A proline on a surface loop is the landmark of this site on the uncharacterized FAD-binding protein C1783.01 from Schizosaccharomyces pombe. The binder is an antibody Fv, with each chain numbered sequentially. All structures and outcomes here come from computation, not measurement.

Target: YGIFAAPILDVRVLTNPGAVKRTYNLCLDISKYPLLEGKDWKIGGSFGIMPPNSDAEVLHLAHLLKIPQHELYVTKVLRTNGGRWPTIWGEDKPRCLYTSLYHIFKWCSDFISKPPTKSLIRLLAEHTLNPVEKSVLLALSDFRQDESYCRICTQSCVTLPDILEAFPSCHPPVDHLISALPQLMPRWYSISNDPSLANKRLEMAFTVQEYHSPNGQSRTGICTGFLEDLALAFLKARHDGSLANKKFTVPMFRGVQQNPFAK

Starting design: VH: EVQLVQSGAEVKKPGESLRISCKGSGYTFTEYYMHWVRQAPGQGLEWMGGISPYSGGTGYNQKFKGRVTISADKSISTAYLQWSSLKASDTAMYYCARSYDLGYEQSWFDPWGQGTLVTVSS VL: AIQLTQSPSSLSASVGDRVTITCSATQSLSYMHWYLQKPGQSPQLLIYLGSDRASGVPDRFSGSGSGTDFTLKISRVEAEDVGVYYCMQSLQYPWTFGQGTKVEIK

Co-folded model of the target and the binder:
């Protein structure tokens, strides 16, 4: 039941002239999707996509955390921390992970799609040297009042990188940060065709989700931004005649699963 | 070998209706968006709007919205630009143009039709 | 809407001259597209996606730039290069063109 790397067979731009939002159709090859005996795809069903963070976002976070480039990609033994906070993906027991910080930030940690939790902000405050910066972070994490947190973090779409940029004396230990970050969750999409009638091809449409950072920069949602990057690359490769030499895949899974990363 | 052939020049009076056409050949008509671009005498180029021949979805430059209608008949690979009531200020050259659309910011026109001169005078 | 301002508005060049046309945008862009409208003709594509030459366009034409400032260059102008040059953006609707640069050849 792992994540399936579905090849993209076709991309169509659905964005009408004059539209404000961008919309695409993807056609995915699910002919090799591992199905259990007696189960098949259903018309009108749903499926999940596991979106990674972009390399640009991962590298930016690593820079803000002062992780040397060579250490980001090294396979290490990372001990998860047993205790009151779940370890990576909700585990209660300590164990050793054989992975890299890059893989954790790329595929496992959600540091972009949601504002930092108050508990994460408290961790950041505990590791902030400048007293003024620390006092602001403590106020944001104050569980007895929500006004500052809602106005600054939730309503302004603040992310962990935004906080680290705004509070340069904040230097949290990376293993504590990983334990405190939420895991990346799948995004769910509707199947727009009948794959049993369409020779095991799955079609879906998506609209790019855009929002603005506190300083006004345009940002895309993790999943629809990831899908758009694939769509643009596919369309360019087809235009350039290089499509046969390239692989474009979407990490996906069948829709009757709830959350493959749920507890 | 891709060609866009437009209907001939038109001389009209204010208040009259008009529909001009653009026929595409040498390519699959429904795979590319079609657009209309205006060039007033001695002036530059101005995007008026476009259509997806696949879906029939249209969009307009706000300047022309409500003044023109863009449509297509995919069975004969033809796009149309139509006025219900012409004004003297509609005197211009009108081009159809096929777009390549590779997503976000990656769209451009190739080829263009030969143009249709529309003259509106009393 | 994104406005594009070309400079110069017109120029006169001799065969063999180097010609530079600029296009400034009111918003940051990744790509500029360029068209030539020869006298009495419809526009034709020269450069797309910032720097890619359309089929049949000689390599004396080049496009460059990013952000708000973009440039079309003709390294050695020929008599056939006469016409009006237009830049175009497709970042957001309405798609817009520059006001044009008229190039005359002596």
């Amino acid at each position: 039941y792992g994540i399936f790397a579905a090849p993209i067979l076709d991309v169509r731009v659905l964005t009408n002239p004059g539209a404000v939002k961008r919309t695409y159709n993807l056609c995915l090859d699910i002919s090799k999707y591992p199905l259990l005996e007696g189960k098949d795809w259903k018309i009108g069903g749903s499926f999940g996509i596991m979106p990674p963070n972009s390399d640009a976002e991962v590298l930016h976070l690593a820079h803000l955390l002062k992780i040397p480039q060579h250490e980001l990609y090294v396979t290490k033994v990372l001990r998860t921390n047993g205790g009151r906070w779940p370890t990576i993906w909700g585990e209660d027991k300590p164990r050793c992970l054989y992975t890299s910080l890059y893989h954790i930030f790329k595929w496992c940690s959600d540091f972009i799609s949601k504002p930092p939790t108050k508990s994460l902000i408290r961790l950041l405050a505990e590791h902030t040297l400048n007293p003024v910066e620390k006092s602001v972070l403590l106020a944001l994490s104050d569980f007895r009042q929500d006004e500052s947190y809602c106005r600054i973090c939730t309503q302004s779409c603040v992310t962990l990188p935004d906080i680290l940029e705004a509070f340069p004396s904040c230097h949290p230990p990376v293993d504590h940060l990983i334990s405190a970050l939420p895991q990346l969750m799948p995004r769910w999409y509707s199947i727009s065709n009948d794959p049993s009638l369409a020779n095991k091809r799955l079609e879906m449409a998506f609209t790019v989700q855009e929002y603005h950072s506190p300083n006004g920069q345009s940002r895309t949602g993790i999943c629809t931004g990831f899908l758009e990057d694939l769509a643009l690359a596919f369309l360019k490769a087809r235009h350039d005649g290089s499509l046969a030499n390239k692989k474009f895949t979407v990490p996906m899974f069948r829709g009757v699963q709830q959350n493959p990363f749920a507890k | 070998e891709v060609q866009l052939v437009q209907s001939g020049a038109e001389v009209k009076k204010p208040g009259e209706s008009l529909r001009i056409s653009c026929k595409g050949s040498g390519y699959t008509f429904t795979e590319y968006y079609m657009h209309w671009v205006r060039q007033a005498p001695g002036q530059g180029l101005e995007w008026m709007g476009g259509i997806s021949p696949y879906s029939g979805g249209t969009g307009y430059n706000q300047k022309f919205k409500g003044r023109v209608t863009i449509s297509a008949d995919k069975s004969i690979s033809t796009a149309y630009l139509q006025w219900s009531s012409l004004k003297a200020s509609d005197t211009a050259m009108y081009y159809c143009a096929r777009s390549y659309d590779l997503g976000y910011e990656q769209s451009w026109f190739d080829p263009w039709g030969q143009g249709t001169l529309v003259t509106v005078s009393s | 809407a994104i406005q594009l301002t070309q400079s110069p508005s017109s120029l006169s060049a001799s065969v063999g001259d180097r010609v530079t046309i600029t296009c400034s945008a009111t918003q940051s862009l990744s790509y500029m597209h360029w068209y030539l409208q020869k006298p009495g003709q419809s526009p034709q594509l020269l450069i797309y996606l910032g720097s890619d030459r359309a089929s049949g366009v000689p390599d004396r034409f080049s496009g460059s730039g990013s952000g708000t400032d973009f440039t079309l260059k003709i390294s050695r102008v020929e008599a056939e290069d006469v016409g009006v040059y237009y830049c175009m953006q497709s970042l957001q609707y309405p798609w817009t063109f520059g006001q044009g640069t008229k190039v005359e050849i002596k």

At the start, that proline, target P17, lies against heavy-chain Y33 and light-chain Y93 and shares a backbone hydrogen bond with heavy-chain G59. CDR-H3 reaches the target helix bearing L232, L235, K236 and H239. Each step modifies the incumbent, the best design so far.

What follows from changing heavy-chain Y to N at position 54 and Q to E at position 106, residues that graze target R12 and L232, respectively? The pair comes out far behind in the prediction and is dropped. No reliable pose emerges, so contacts cannot explain why.

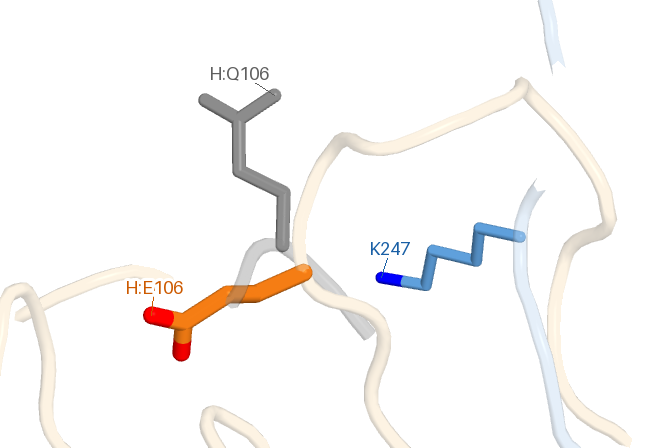
Heavy-chain Q to E at position 106 is shown with target K247, the old binder overlaid on the new pose (old side chain gray, new orange, target blue). Each close-up shows one of several predicted models, with close polar atoms joined by dashes; some don't hold up in repeat predictions, and the text doesn't count them.

Suppose heavy-chain Y to N at position 54 is paired with D to Y at position 101, where the CDR-H3 aspartate brushes target V13? This underperforms in silico. The new ring rests against target V13 and Y24 and hydrogen-bonds to Y24, but the pose shifts, and heavy-chain L102 loses its packing against target H239. Accommodating the ring may cost more than it gains.

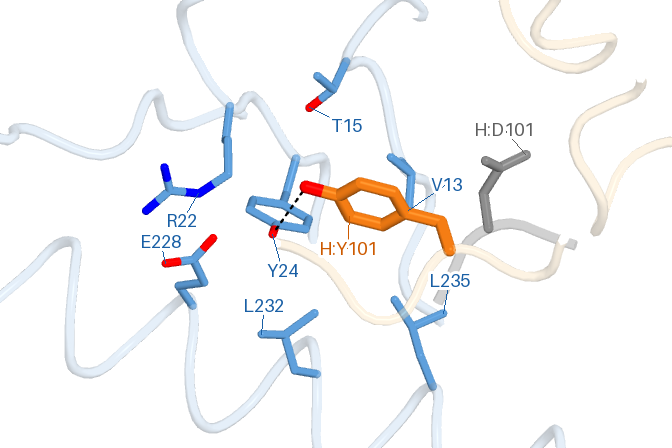
Heavy-chain D to Y at position 101 appears among target residues including V13, Y24 and L232.

How about heavy-chain D to I at position 101, beside target V13, again with Y to N at position 54? This is predicted to weaken binding greatly, and the starting design stays. Without a dependable pose, a poor fit for the branched side chain is only a guess.

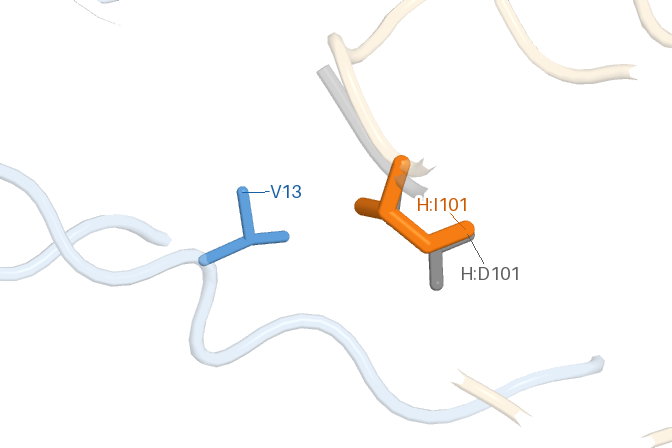
Heavy-chain D to I at position 101 is drawn with target V13.

What if heavy-chain Y to N at position 54 joins Y to H at position 100 and S to N at position 107? In CDR-H3, Y100 lies against target H239, while S107 has no lasting contact. The set is computed to be unfavorable. The smaller histidine only grazes H239, and light-chain Y48 loses its hydrogen bond to that residue. New contacts elsewhere apparently do not compensate.

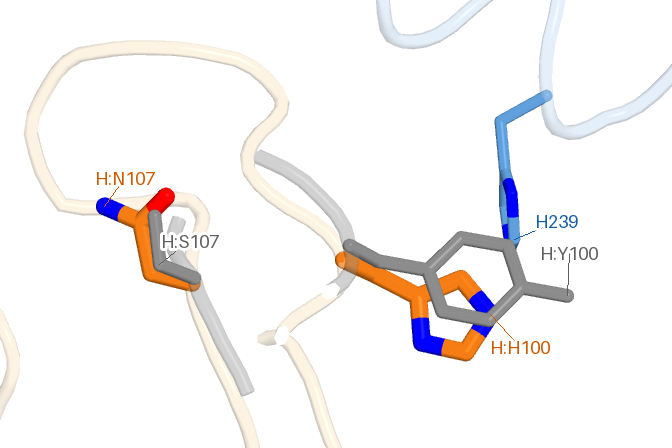
Heavy-chain Y to H at position 100 and S to N at position 107 appear with target H239.

How do heavy-chain Y to N at position 54 and Y to H at position 100 fare with D to N at position 101, next to target V13? They come out slightly ahead in the prediction, and all three enter the incumbent. N54 has no stable contact, while H100 and N101 merely brush target H239 and V13. Removing a charge beside valine without adding bulk may help, though that substitution is not isolated.

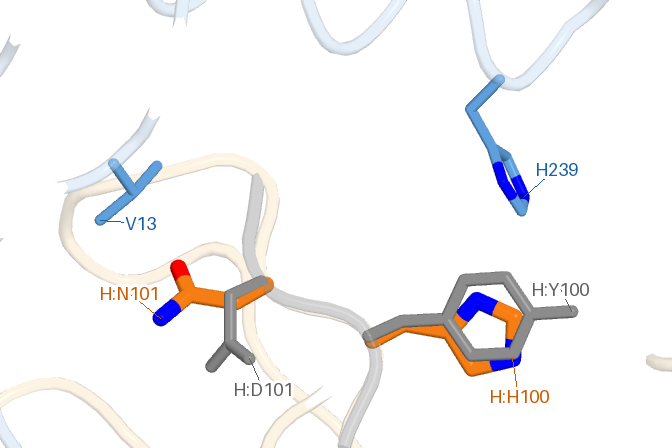
Heavy-chain Y to H at position 100 and D to N at position 101 are shown with target V13 and H239.

What comes of combining heavy-chain L to F at position 102, G to L at position 103 and Y to D at position 104 with light-chain Y to T at position 93? On the target, L102 meets L235 and H239, G103 skims V13, Y24, L232 and L235, Y104 meets R22, Y24 and L232, and Y93 covers P17 and G18. The design underperforms badly in silico and yields no trustworthy pose. Crowding at the glycine or lost aromatic packing could be responsible.

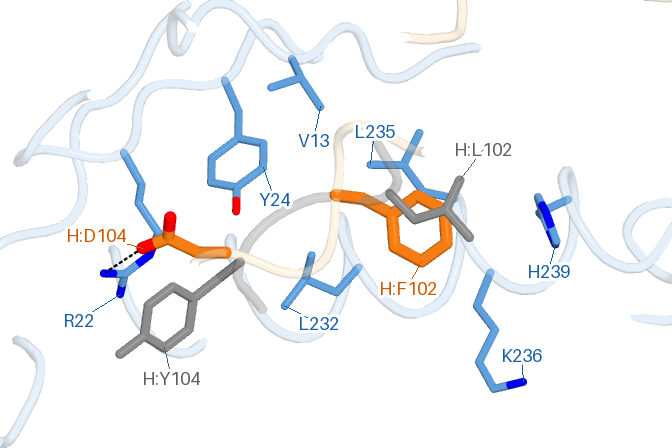
Heavy-chain L to F at position 102 and Y to D at position 104 appear with target residues including R22, L232, L235 and H239.

And heavy-chain Y to S at position 33 and I to F at position 51, with light-chain L to Q at position 49 and Y to V at position 93? Both tyrosines lie against target P17, I51 grazes it, and L49 meets target K236. This is computed to be strongly unfavorable, so the incumbent stands. No pose can be trusted, but stripping two rings from the proline is a plausible cause.

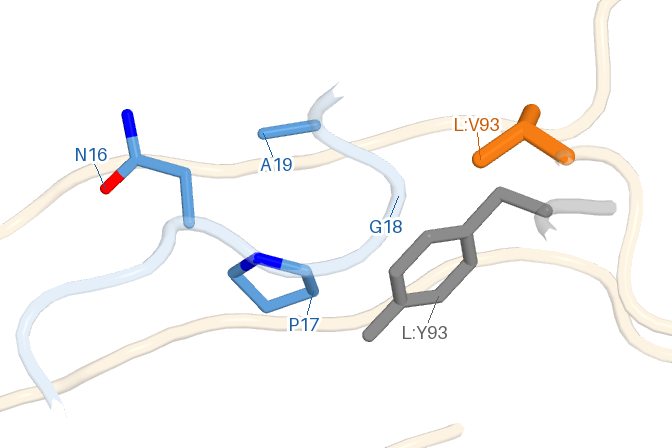
Light-chain Y to V at position 93 is drawn with target N16, P17, G18 and A19.

What is the effect of heavy-chain N to Q at position 101, Y to R at position 104 and S to N at position 107, plus light-chain Q to R at position 27 and L to Y at position 91? N101 brushes target V13, Y104 rests on target R22 and L232, and the others lack steady contacts. The combination is predicted to strengthen binding, and all five are carried forward.

Heavy-chain R104 preserves the tyrosine's packing and its backbone hydrogen bond to target Y24, and adds a salt bridge to target E228. That bridge may outweigh repulsion from nearby R22. Heavy-chain Q101 also settles against V13, and heavy-chain Q106 hydrogen-bonds to the L232 backbone, so no single substitution earns the credit.

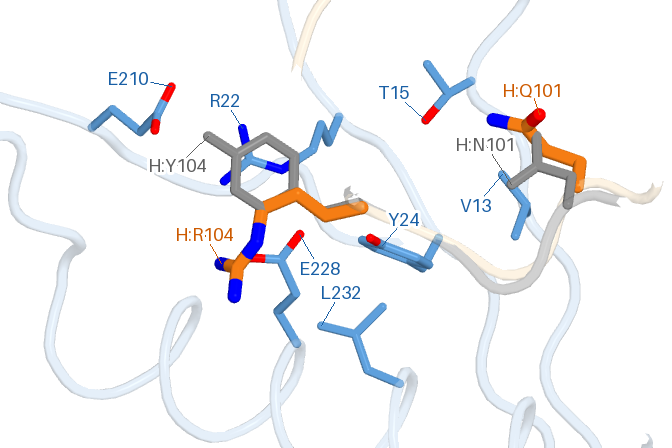
Heavy-chain Y to R at position 104 and N to Q at position 101 appear with target residues including V13, R22, E228 and L232.

Where does heavy-chain Q to N at position 101 lead, alongside light-chain R to Q at position 27 and L to F at position 49? The old residues touch target V13, S218 (faintly) and K236, respectively. This step comes out behind in the prediction. N101 hydrogen-bonds to the V13 backbone and F49 still meets K236, but heavy-chain R104 trades target E228 for E210, perhaps a poorer salt-bridge partner.

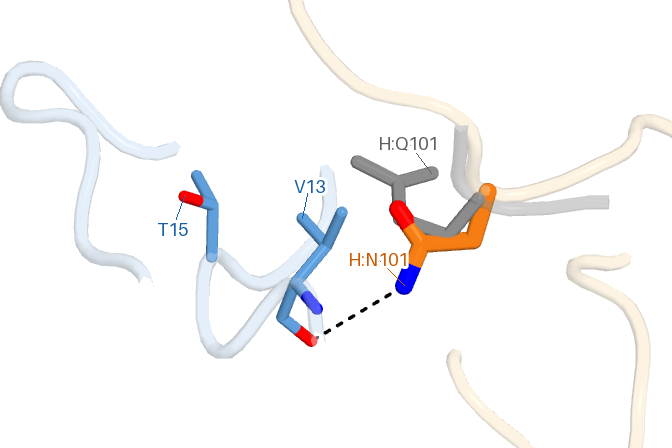
Heavy-chain Q to N at position 101 is shown with target V13 and T15.

What about heavy-chain Q to Y at position 62, in the framework, and S to A at position 99, in CDR-H3, where neither residue steadily touches the target? The pair is computed to be unfavorable and is set aside. Neither new residue makes steady contact either, yet heavy-chain G59 loses its backbone bond to target P17 as other contacts rearrange, suggesting an indirect effect.

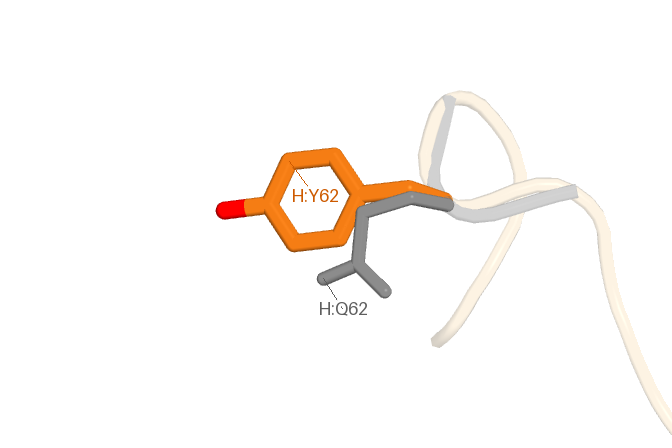
Heavy-chain Q to Y at position 62 is shown, with no target residue near enough to draw.

How does the complex respond to heavy-chain G to F at position 103 and light-chain Y to M at position 93? The glycine sits among target V13, Y24, L232 and L235, and the tyrosine covers target P17 and G18. Predicted binding weakens sharply, and no convincing pose remains. As with leucine earlier, there may be no room at position 103, although both steps also remove the light-chain tyrosine.

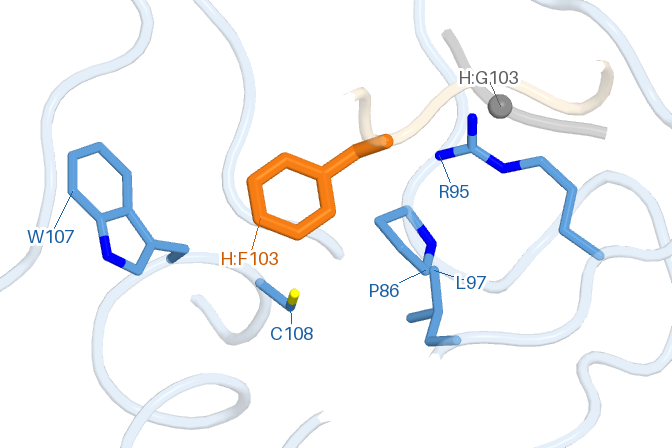
Heavy-chain G to F at position 103 appears with target P86, R95, L97, W107 and C108, the old binder overlaid on the new pose.

What happens when heavy-chain S to A at position 99, away from the target, accompanies Q to N at position 101, where glutamine presses on target V13? The pair slightly outperforms the incumbent in silico, and both are kept. A99 has no steady contact and N101 only skims V13, but heavy-chain H35 now meets target P17 and light-chain Y31 meets target K236. Each substitution has already appeared in a losing set, so the benefit probably depends on context.

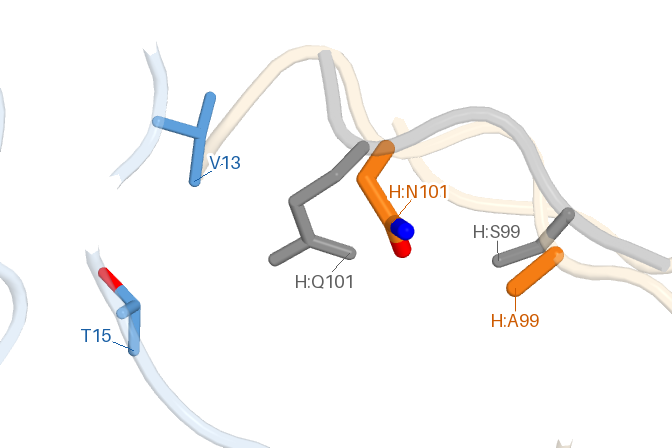
Heavy-chain Q to N at position 101 and S to A at position 99 are drawn with target V13 and T15.

What does light-chain Y to N at position 93 do alone, replacing the CDR-L3 ring over target P17 and G18? It is predicted to weaken binding, so tyrosine stays. Asparagine touches G18 and hydrogen-bonds to its backbone but gives up P17. Aromatic rings stack well on proline, and that packing seems worth more here than the added bond.

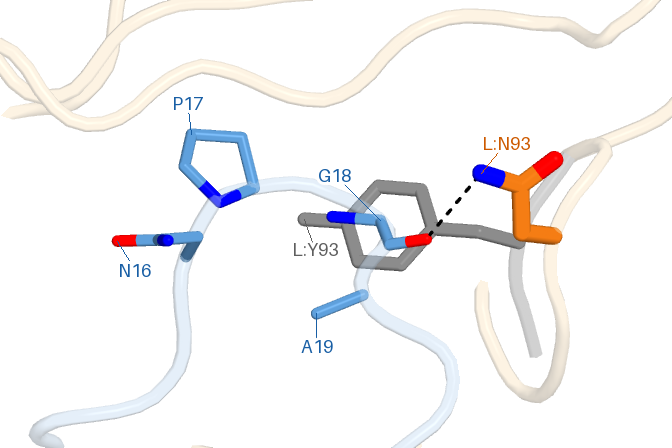
Light-chain Y to N at position 93 appears with target N16, P17, G18 and A19.

What results from heavy-chain Q to Y at position 62 and A to S at position 99, with light-chain S to K at position 30, all at sites without lasting target contact? The set comes out slightly behind in the prediction and is not kept. The new residues also stay clear, but heavy-chain H35 and Y33 lose their packing against target P17 and T15, respectively, which may loosen the hold on that loop.

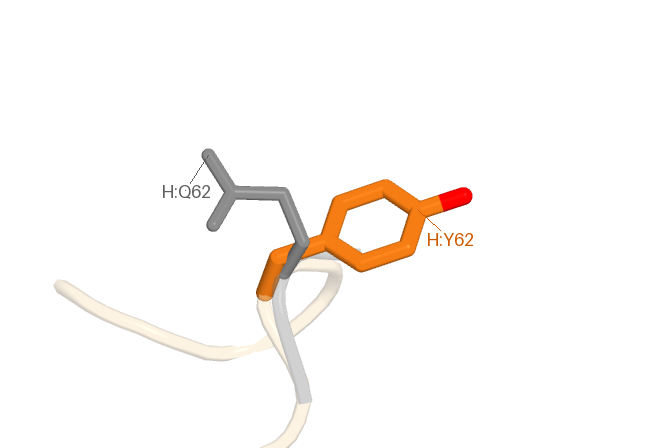
Heavy-chain Q to Y at position 62 is drawn, with no target residue in range.

The best design is the one from the twelfth step, which comes out far ahead of the start in the prediction and has a confidently modelled interface. It carries heavy-chain N54, A99, H100, N101, R104 and N107, and light-chain R27 and Y91.

Final design: VH: EVQLVQSGAEVKKPGESLRISCKGSGYTFTEYYMHWVRQAPGQGLEWMGGISPNSGGTGYNQKFKGRVTISADKSISTAYLQWSSLKASDTAMYYCARAHNLGREQNWFDPWGQGTLVTVSS VL: AIQLTQSPSSLSASVGDRVTITCSATRSLSYMHWYLQKPGQSPQLLIYLGSDRASGVPDRFSGSGSGTDFTLKISRVEAEDVGVYYCMQSYQYPWTFGQGTKVEIK

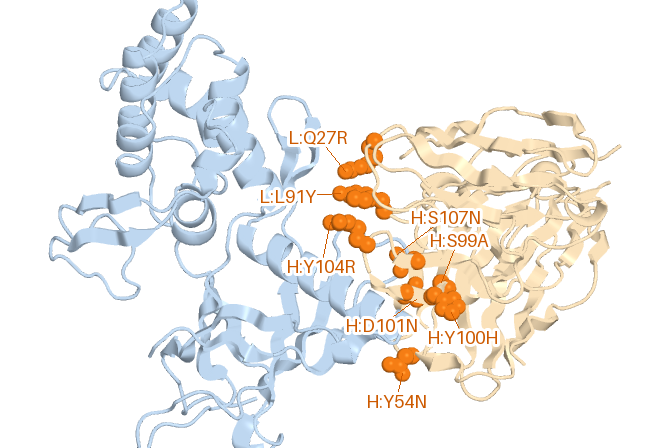
The whole final complex shows the target in pale blue and the binder in pale orange, with side chains that differ from the start as orange spheres.

The predictions favor a binder that holds both the target's proline loop and its helix. Around target P17 they favor rings: light-chain Y93, the only position tested alone, together with heavy-chain Y33 and H35, backed by the backbone bond from heavy-chain G59. Along the helix, the favored design uses hydrophobic side chains, with heavy-chain L102 on L235 and H239, heavy-chain W108 on H239, and light-chain Y31 and L49 on K236. At heavy-chain position 104, a long, positive side chain appears to suit the site, lying along target L232 while reaching E228, and neutral heavy-chain Q106 bonds to the L232 backbone. A neutral amide seems best at heavy-chain position 101, beside target V13.

The predictions disfavor removing the rings from P17 and, on the less direct evidence of combined substitutions, placing bulky hydrophobic residues at heavy-chain 101, enlarging heavy-chain G103, or putting acids at heavy-chain 104 or 106. Even substitutions outside the interface deserve caution, since they can disturb the modelled hold on the proline.